The surface this nanobody covers is part helix and part loop, drawn from the beginning, later stretches and tail of the target's chain. The target is an actinomycete protein containing an insertion element IS150 InsJ-like helix-turn-helix domain.

Target sequence: MELTSQERAELQALVYSPDVVATVATRARIVLWHAEGRQKKDVAALAGVSRPTVDLWLNRYVTQGIAGLLDRPRGAGREQVPCPGRKLGR

Starting nanobody: EVQLVESGGGLVKPGGSLRLSCAASGFPFTLDTMAWFRQAPGKEREFVSAIDVFGDTYYADSVKGRFTISRDNAKNSLYLQMNSLRAEDTAVYYCAAAFLLPDDVEDPDDYKYWGQGTLVTVSS

This is the structural model for those sequences.
């Protein structure tokens, strides 16, 4: 997988930002390590995850770009999504 | 250095249109939720619109159907097309950025970077 300079900088921002949760940073590392030419088994060992997990995040990145590595919040901003106890009309 | 610079404000008659732009630099623009807020004299800053990292858009009820937010990640730019302008839209409009996803897209306190604002005056 080849990365442009911009794509690499975006992935590095996820890895090194103090505001990024560890799971998202690891996903970005998976893409960067694979782009360096490491085999998927070696990426899995480095990331501390299974080989299928490596495949998942690589496929997400290929199909969705950087947004594919993020977690979508539940109840996108146009909905009111209360916790259990939701009442009528929603 | 992070910079957000708004432009496109001006004087317009009711029913008119304006297009605001916000040029961003110094950060990975594609990783941010971008928003427009506005502040009329003597009022608190209020949410206008946002577009998140997934491309989902959000609008205050008062502008829905009249305003359209968009982003161009290749140009690191955020836009607000404002149609059917009304006197109550008169305000200073601010571009704002939050890394990834703010907890509340409408809460100005969740946005880290702000522009200096561009004045929109809607006057008959």
């Amino acid at each position: 997988m080849e990365l442009t300079s911009q794509e690499r900088a975006e992935l590095q921002a996820l890895v090194y930002s103090p505001d990024v949760v560890a799971t998202v940073a690891t996903r970005a590392r998976i893409v960067l390590w694979h782009a360096e030419g490491r085999q998927k088994k070696d990426v899995a060992a480095l990331a501390g995850v299974s080989r299928p997990t490596v495949d998942l995040w690589l496929n997400r990145y290929v199909t969705q770009g950087i947004a594919g590595l993020l977690d979508r919040p539940r109840g996108a901003g146009r909905e009111q999504v209360p916790c259990p106890g939701r009442k009528l009309g929603r | 250095e992070v910079q957000l610079v708004e432009s496109g404000g001006g004087l317009v008659k009711p029913g008119g249109s304006l297009r605001l732009s916000c040029a961003a630099s110094g950060f990975p623009f594609t990783l941010d939720t971008m928003a427009w807020f506005r502040q009329a004299p003597g009022k608190e800053r209020e949410f206008v619109s946002a577009i998140d990292v997934f491309g989902d858009t959000y609008y205050a009820d008062s502008v829905k159907g009249r305003f359209t937010i968009s982003r161009d990640n290749a140009k690191n730019s955020l836009y607000l097309q404002m149609n059917s302008l009304r006197a109550e839209d008169t305000a200073v409009y601010y571009c704002a950025a939050a890394f990834l996803l703010p907890d509340d897209v409408e809460d100005p306190d969740d946005y880290k970077y702000w522009g200096q604002g561009t004045l929109v005056t809607v006057s008959s």

All structures here are computed, so every effect on binding is a prediction rather than a measurement. Residues are numbered sequentially along each chain, not by an antibody scheme. Each variant applies substitutions to the running best binder, initially the starting nanobody.

True or false: the P28→L variant is predicted to outperform the starting nanobody in binding the target.

Prediction: True, and it becomes the running best. The starting nanobody has no reliable placement on the target, whereas the new CDR1 leucine rests against target A9 and E10. Leucine may supply a better nonpolar contact with this helix, or removing proline may free the loop to fit.

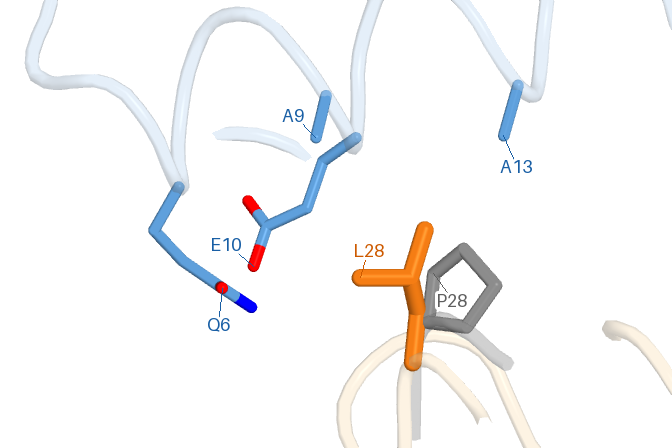
P28→L with target Q6, A9, E10 and A13, showing the old side chain in gray, the new in orange and the target's residues in blue. Here and below, any dashes link polar atoms that lie close in one sampled model; the description keeps to bonds found in a majority of the models.

Is the L31→K/L100→N variant predicted to strengthen or weaken binding?

Prediction: Weaken it greatly. In the running best, CDR1's L31 touches target E10 and I66, while CDR3's L100 meets target L14 and L70. With both replaced, no convincing complex emerges. Polar side chains probably suit this largely greasy patch poorly, though their separate effects are unknown.

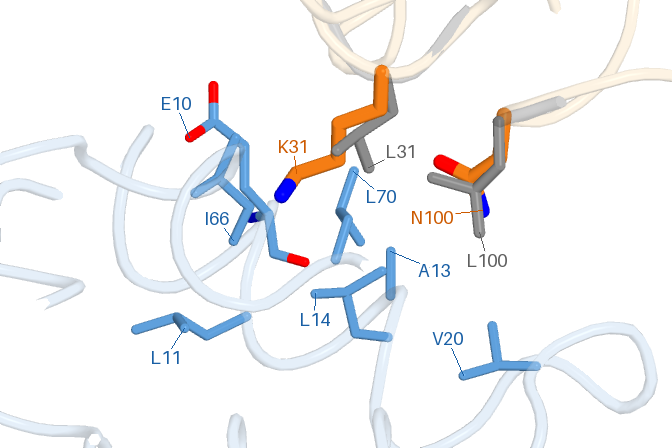
L31→K/L100→N laid onto the earlier pose, with target E10, L14, I66 and L70.

Would the Y58→W/L100→I variant be expected to bind less well than the running best?

Prediction: Yes, less well, and its placement becomes uncertain. Binder Y58, in CDR2, has no lasting target contact at this stage. Isoleucine branches nearer the backbone than leucine and may fit target L14 and L70 less neatly, but the bulky tryptophan could also be responsible.

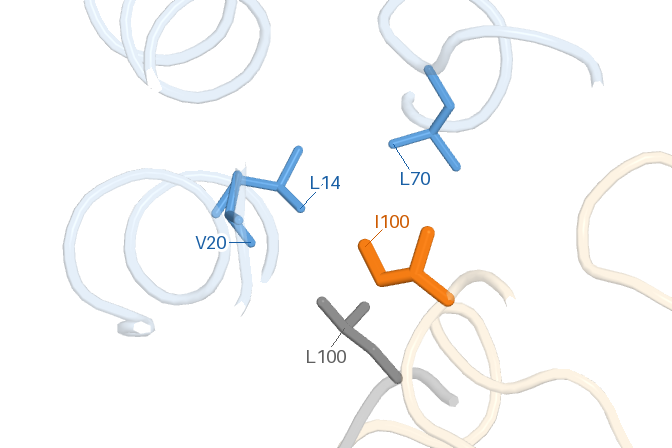
L100→I with target L14, V20 and L70.

Could F27→R/L101→M/P108→E give the binder a tighter modeled hold?

Prediction: Yes, a tighter hold, and all three substitutions carry forward. In CDR3, M101 lies against target P73 as leucine did. Binder positions 27, in CDR1, and 108, in CDR3, make no consistent contact before or after, so the contacts leave this gain unexplained.

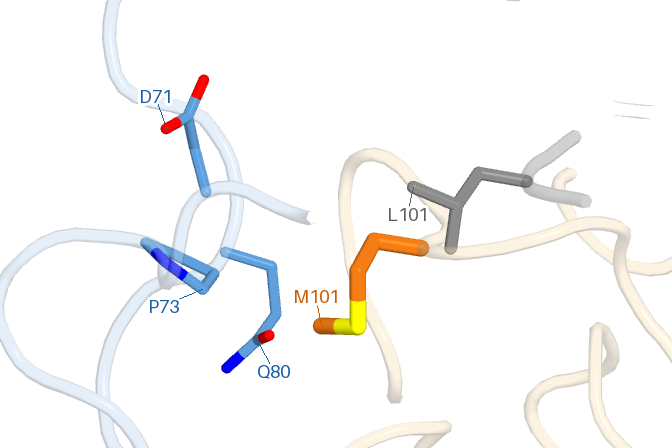
L101→M with target D71, P73 and Q80.

True or false: the L31→V/F54→Y/V105→I variant is expected to outperform the running best.

Prediction: False, it underperforms badly and has no settled position on the target. Valine shortens binder L31's reach toward target E10 and I66. Tyrosine adds a hydroxyl to CDR2's F54, which lies on target L70, D71 and R72. Either could disturb a close fit, and an indirect effect from CDR3's V105, not yet in steady contact, remains possible.

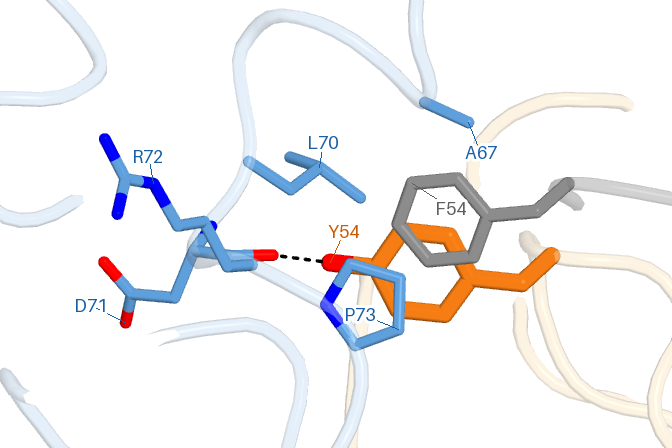
F54→Y with target A67, L70, D71, R72 and P73.

Is the L28→Y/L100→W/D104→Y variant predicted to strengthen or weaken binding?

Prediction: Weaken it sharply, leaving no dependable pose. Large rings replace binder L28, against target A9, and binder L100, against target L14 and L70. CDR3's D104 has no regular partner. Crowding at the leucine sites is a plausible cause, since even a hydrophobic side chain needs room.

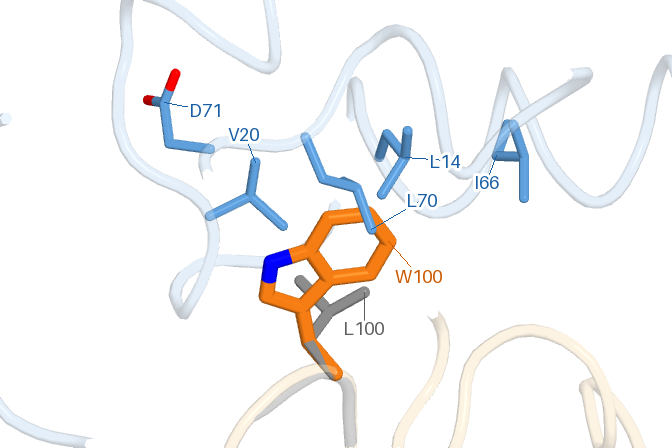
L100→W laid onto the earlier pose, with target L14, V20, I66 and L70.

Would the T30→V/D32→Y variant be expected to bind less well than the running best?

Prediction: No, it binds better, and both CDR1 substitutions are kept. Binder T30 touches and hydrogen-bonds to target E10. Valine gives up that bond but touches both E10 and target I66, perhaps profiting from the extra nonpolar contact. Binder position 32 has no steady partner either way. The nanobody also shifts: its R27 backbone hydrogen-bonds to target Q6, its L28 leaves target A9 for A13, and its L31 reaches target L14.

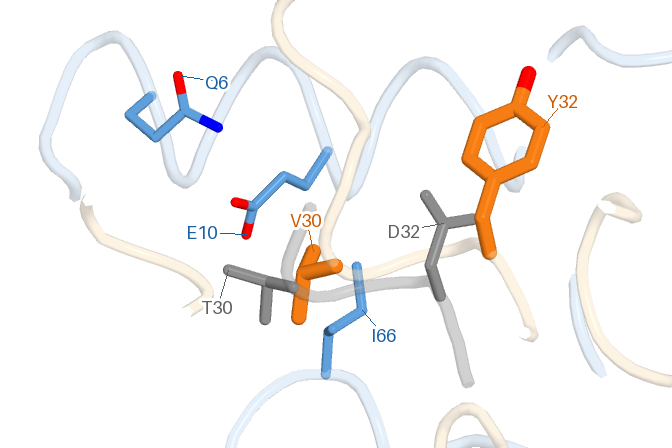
T30→V/D32→Y with target Q6, E10 and I66.

Could V53→S/Y58→L/F99→Y tighten the predicted hold?

Prediction: No, the hold is far looser and the placement unreliable. In the running best, CDR2's V53 and Y58 touch target L70 and L88 respectively, and CDR3's F99 covers target loop residues S17, D19 and V20. New hydroxyls at binder positions 53 and 99 may be costly to bury, but no single substitution can be blamed.

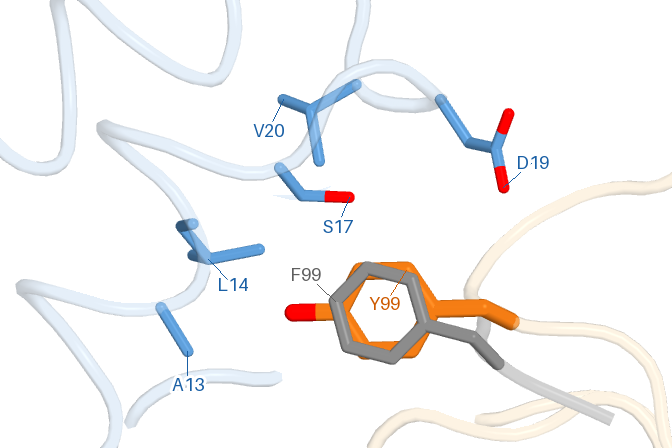
F99→Y with target A13, L14, S17, D19 and V20.

True or false: the L28→R/L31→W/E106→V variant is predicted to outperform the running best.

Prediction: False, it falls far behind, with no trustworthy pose. Binder L28 sits on target E10 and A13, and binder L31 on target E10, L14 and I66, so charge at one site and bulk at the other may spoil the fit. Valine also removes the charge that lets CDR3's E106 form a salt bridge with target R90.

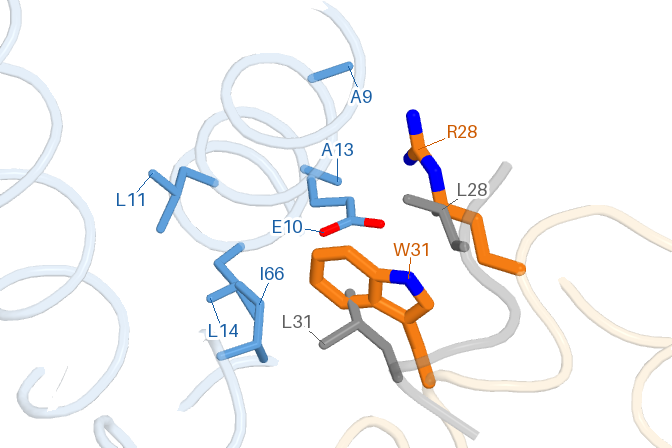
L28→R/L31→W with target E10, A13, L14 and I66.

Is the E106→Y variant predicted to strengthen or weaken binding?

Prediction: Neither; binding stays about the same, and the running best stands. Binder E106 touches target L88 and pairs with target R90, while tyrosine keeps no stable contact. The salt bridge therefore seems dispensable, as is common when water competes for charged groups.

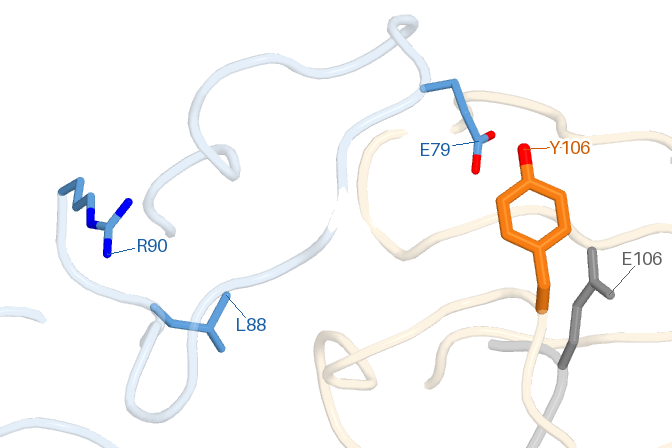
E106→Y with target E79, L88 and R90.

Would the M101→L/V105→I/E108→P variant be expected to bind less well than the running best?

Prediction: No, about as well, and it is not adopted. The pose shifts, with binder position 101 still on target P73, position 105 losing target L88, and position 108 still without a partner. Two substitutions from F27→R/L101→M/P108→E are undone here at no evident cost, which hints at a role for binder R27 without isolating it.

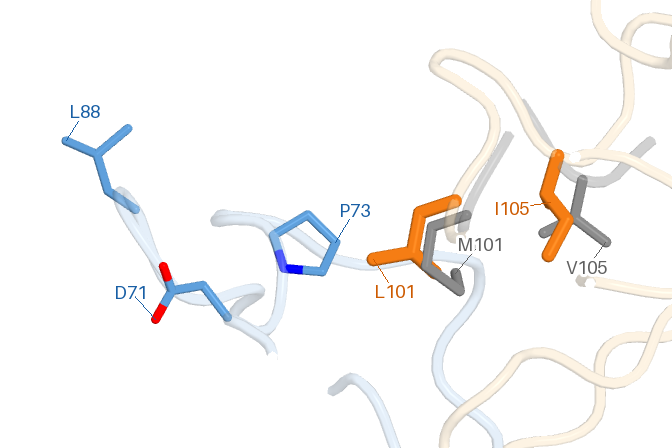
M101→L/V105→I with target D71, P73 and L88.

Could F54→R/M101→I give the binder a tighter computed hold?

Prediction: No, a much looser one. Binder F54 spans target A67, L70, D71 and R72. Arginine still touches A67 and R72 and hydrogen-bonds to the backbone of A67 and L70, but it brings positive charge near target R60 and R72. Repulsion and the missing ring probably outweigh those bonds, although binder I101, still on target P73, may contribute. As the nanobody moves, its V30 loses target I66 and its L100 regains target L14.

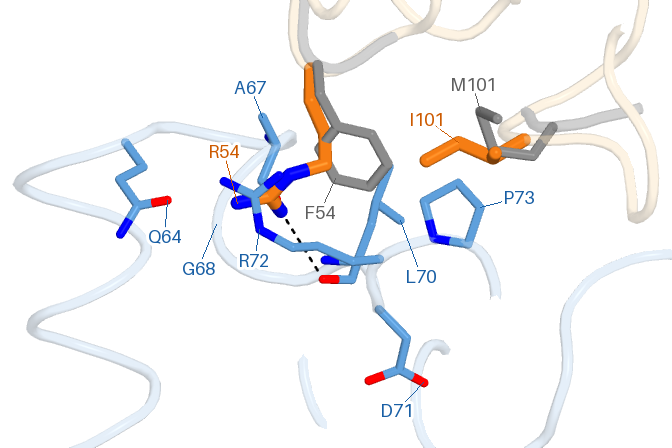
F54→R/M101→I with target A67, L70, D71, R72 and P73.

True or false: the V30→S variant is expected to outperform the running best.

Prediction: False, it underperforms. Serine hydrogen-bonds to target E10, as threonine did, but gives up valine's packing against target E10 and I66. The pose shifts, and binder R27 loses its backbone bond to target Q6. This single substitution suggests that nonpolar contact is worth more here than a hydroxyl.

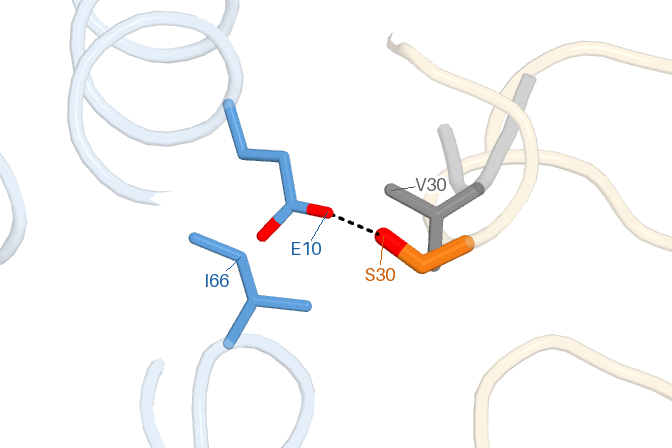
V30→S with target E10 and I66.

Is the Y58→D/V105→M variant predicted to strengthen or weaken binding?

Prediction: Neither; the two tie, and the running best is retained. Binder Y58 and V105 both touch target L88, and neither replacement holds a steady contact. The target's tail again appears to contribute little.

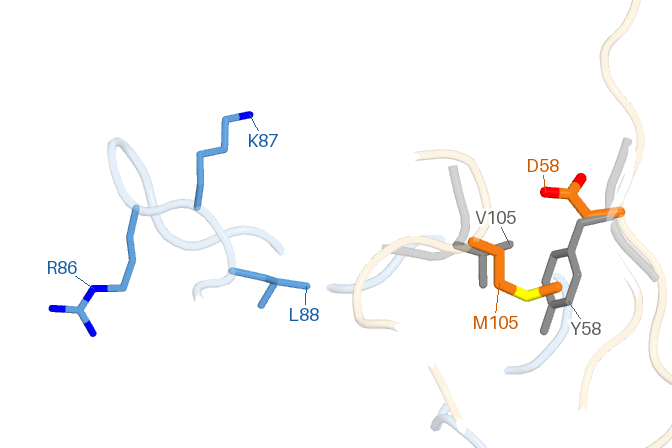
Y58→D/V105→M with target R86, K87 and L88.

Would the F54→V/Y59→V/V105→Y variant be expected to bind less well than the running best?

Prediction: Yes, far less well. In a shifted pose, binder V54 keeps target L70 and R72 but loses A67 and D71. Binder Y105 leaves target L88 and only grazes P73, while CDR2 position 59 has no regular contact before or after. Losing the broad phenyl ring is a likely cause, though it is not tested alone.

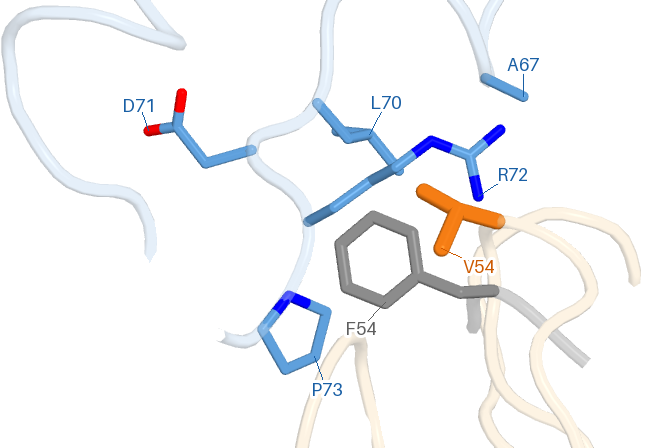
F54→V with target A67, L70, D71, R72 and P73.

Could E106→W tighten the modeled hold?

Prediction: No, the hold stays similar, so the binder keeps E106. The pose adjusts, and tryptophan leans on target P82 instead of L88 and R90. As with tyrosine, losing the salt bridge has little apparent cost.

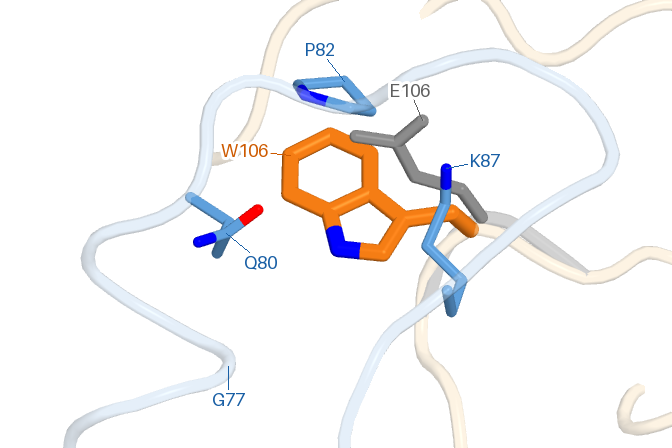
E106→W with target G77, Q80, P82 and K87, the old binder laid onto the new pose.

The best design overall carries F27→R/P28→L/T30→V/D32→Y/L101→M/P108→E. It is predicted to bind far better than the starting nanobody, with moderate confidence in its interface.

Final sequence: EVQLVESGGGLVKPGGSLRLSCAASGRLFVLYTMAWFRQAPGKEREFVSAIDVFGDTYYADSVKGRFTISRDNAKNSLYLQMNSLRAEDTAVYYCAAAFLMPDDVEDEDDYKYWGQGTLVTVSS

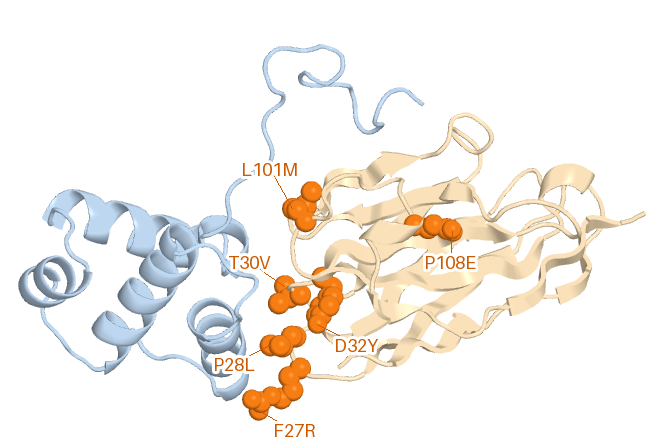
The whole final complex, with the target pale blue, the binder pale orange and side chains that differ from the start as orange spheres.

The predictions favor a binder that covers target A13, L14, I66 and L70, along with nearby E10, using nonpolar side chains of modest size: leucine at binder positions 28, 31 and 100, and valine at 30 and 53. They also favor binder F54 across target A67 and L70 to R72, binder F99 over target S17, D19 and V20, and methionine or leucine at binder position 101 against target P73. Of these preferences, only those at 28 and 30 rest on single substitutions.

The final model includes a backbone hydrogen bond from binder R27 to target Q6 and an untested salt bridge from binder D56 to target R72. Binder positions 58, 105 and 106 can surrender their contacts with target L88 and R90 at little predicted cost. In the nonpolar center, the predictions argue against added polar groups, large rings in place of leucines, and a small or positively charged side chain at binder position 54.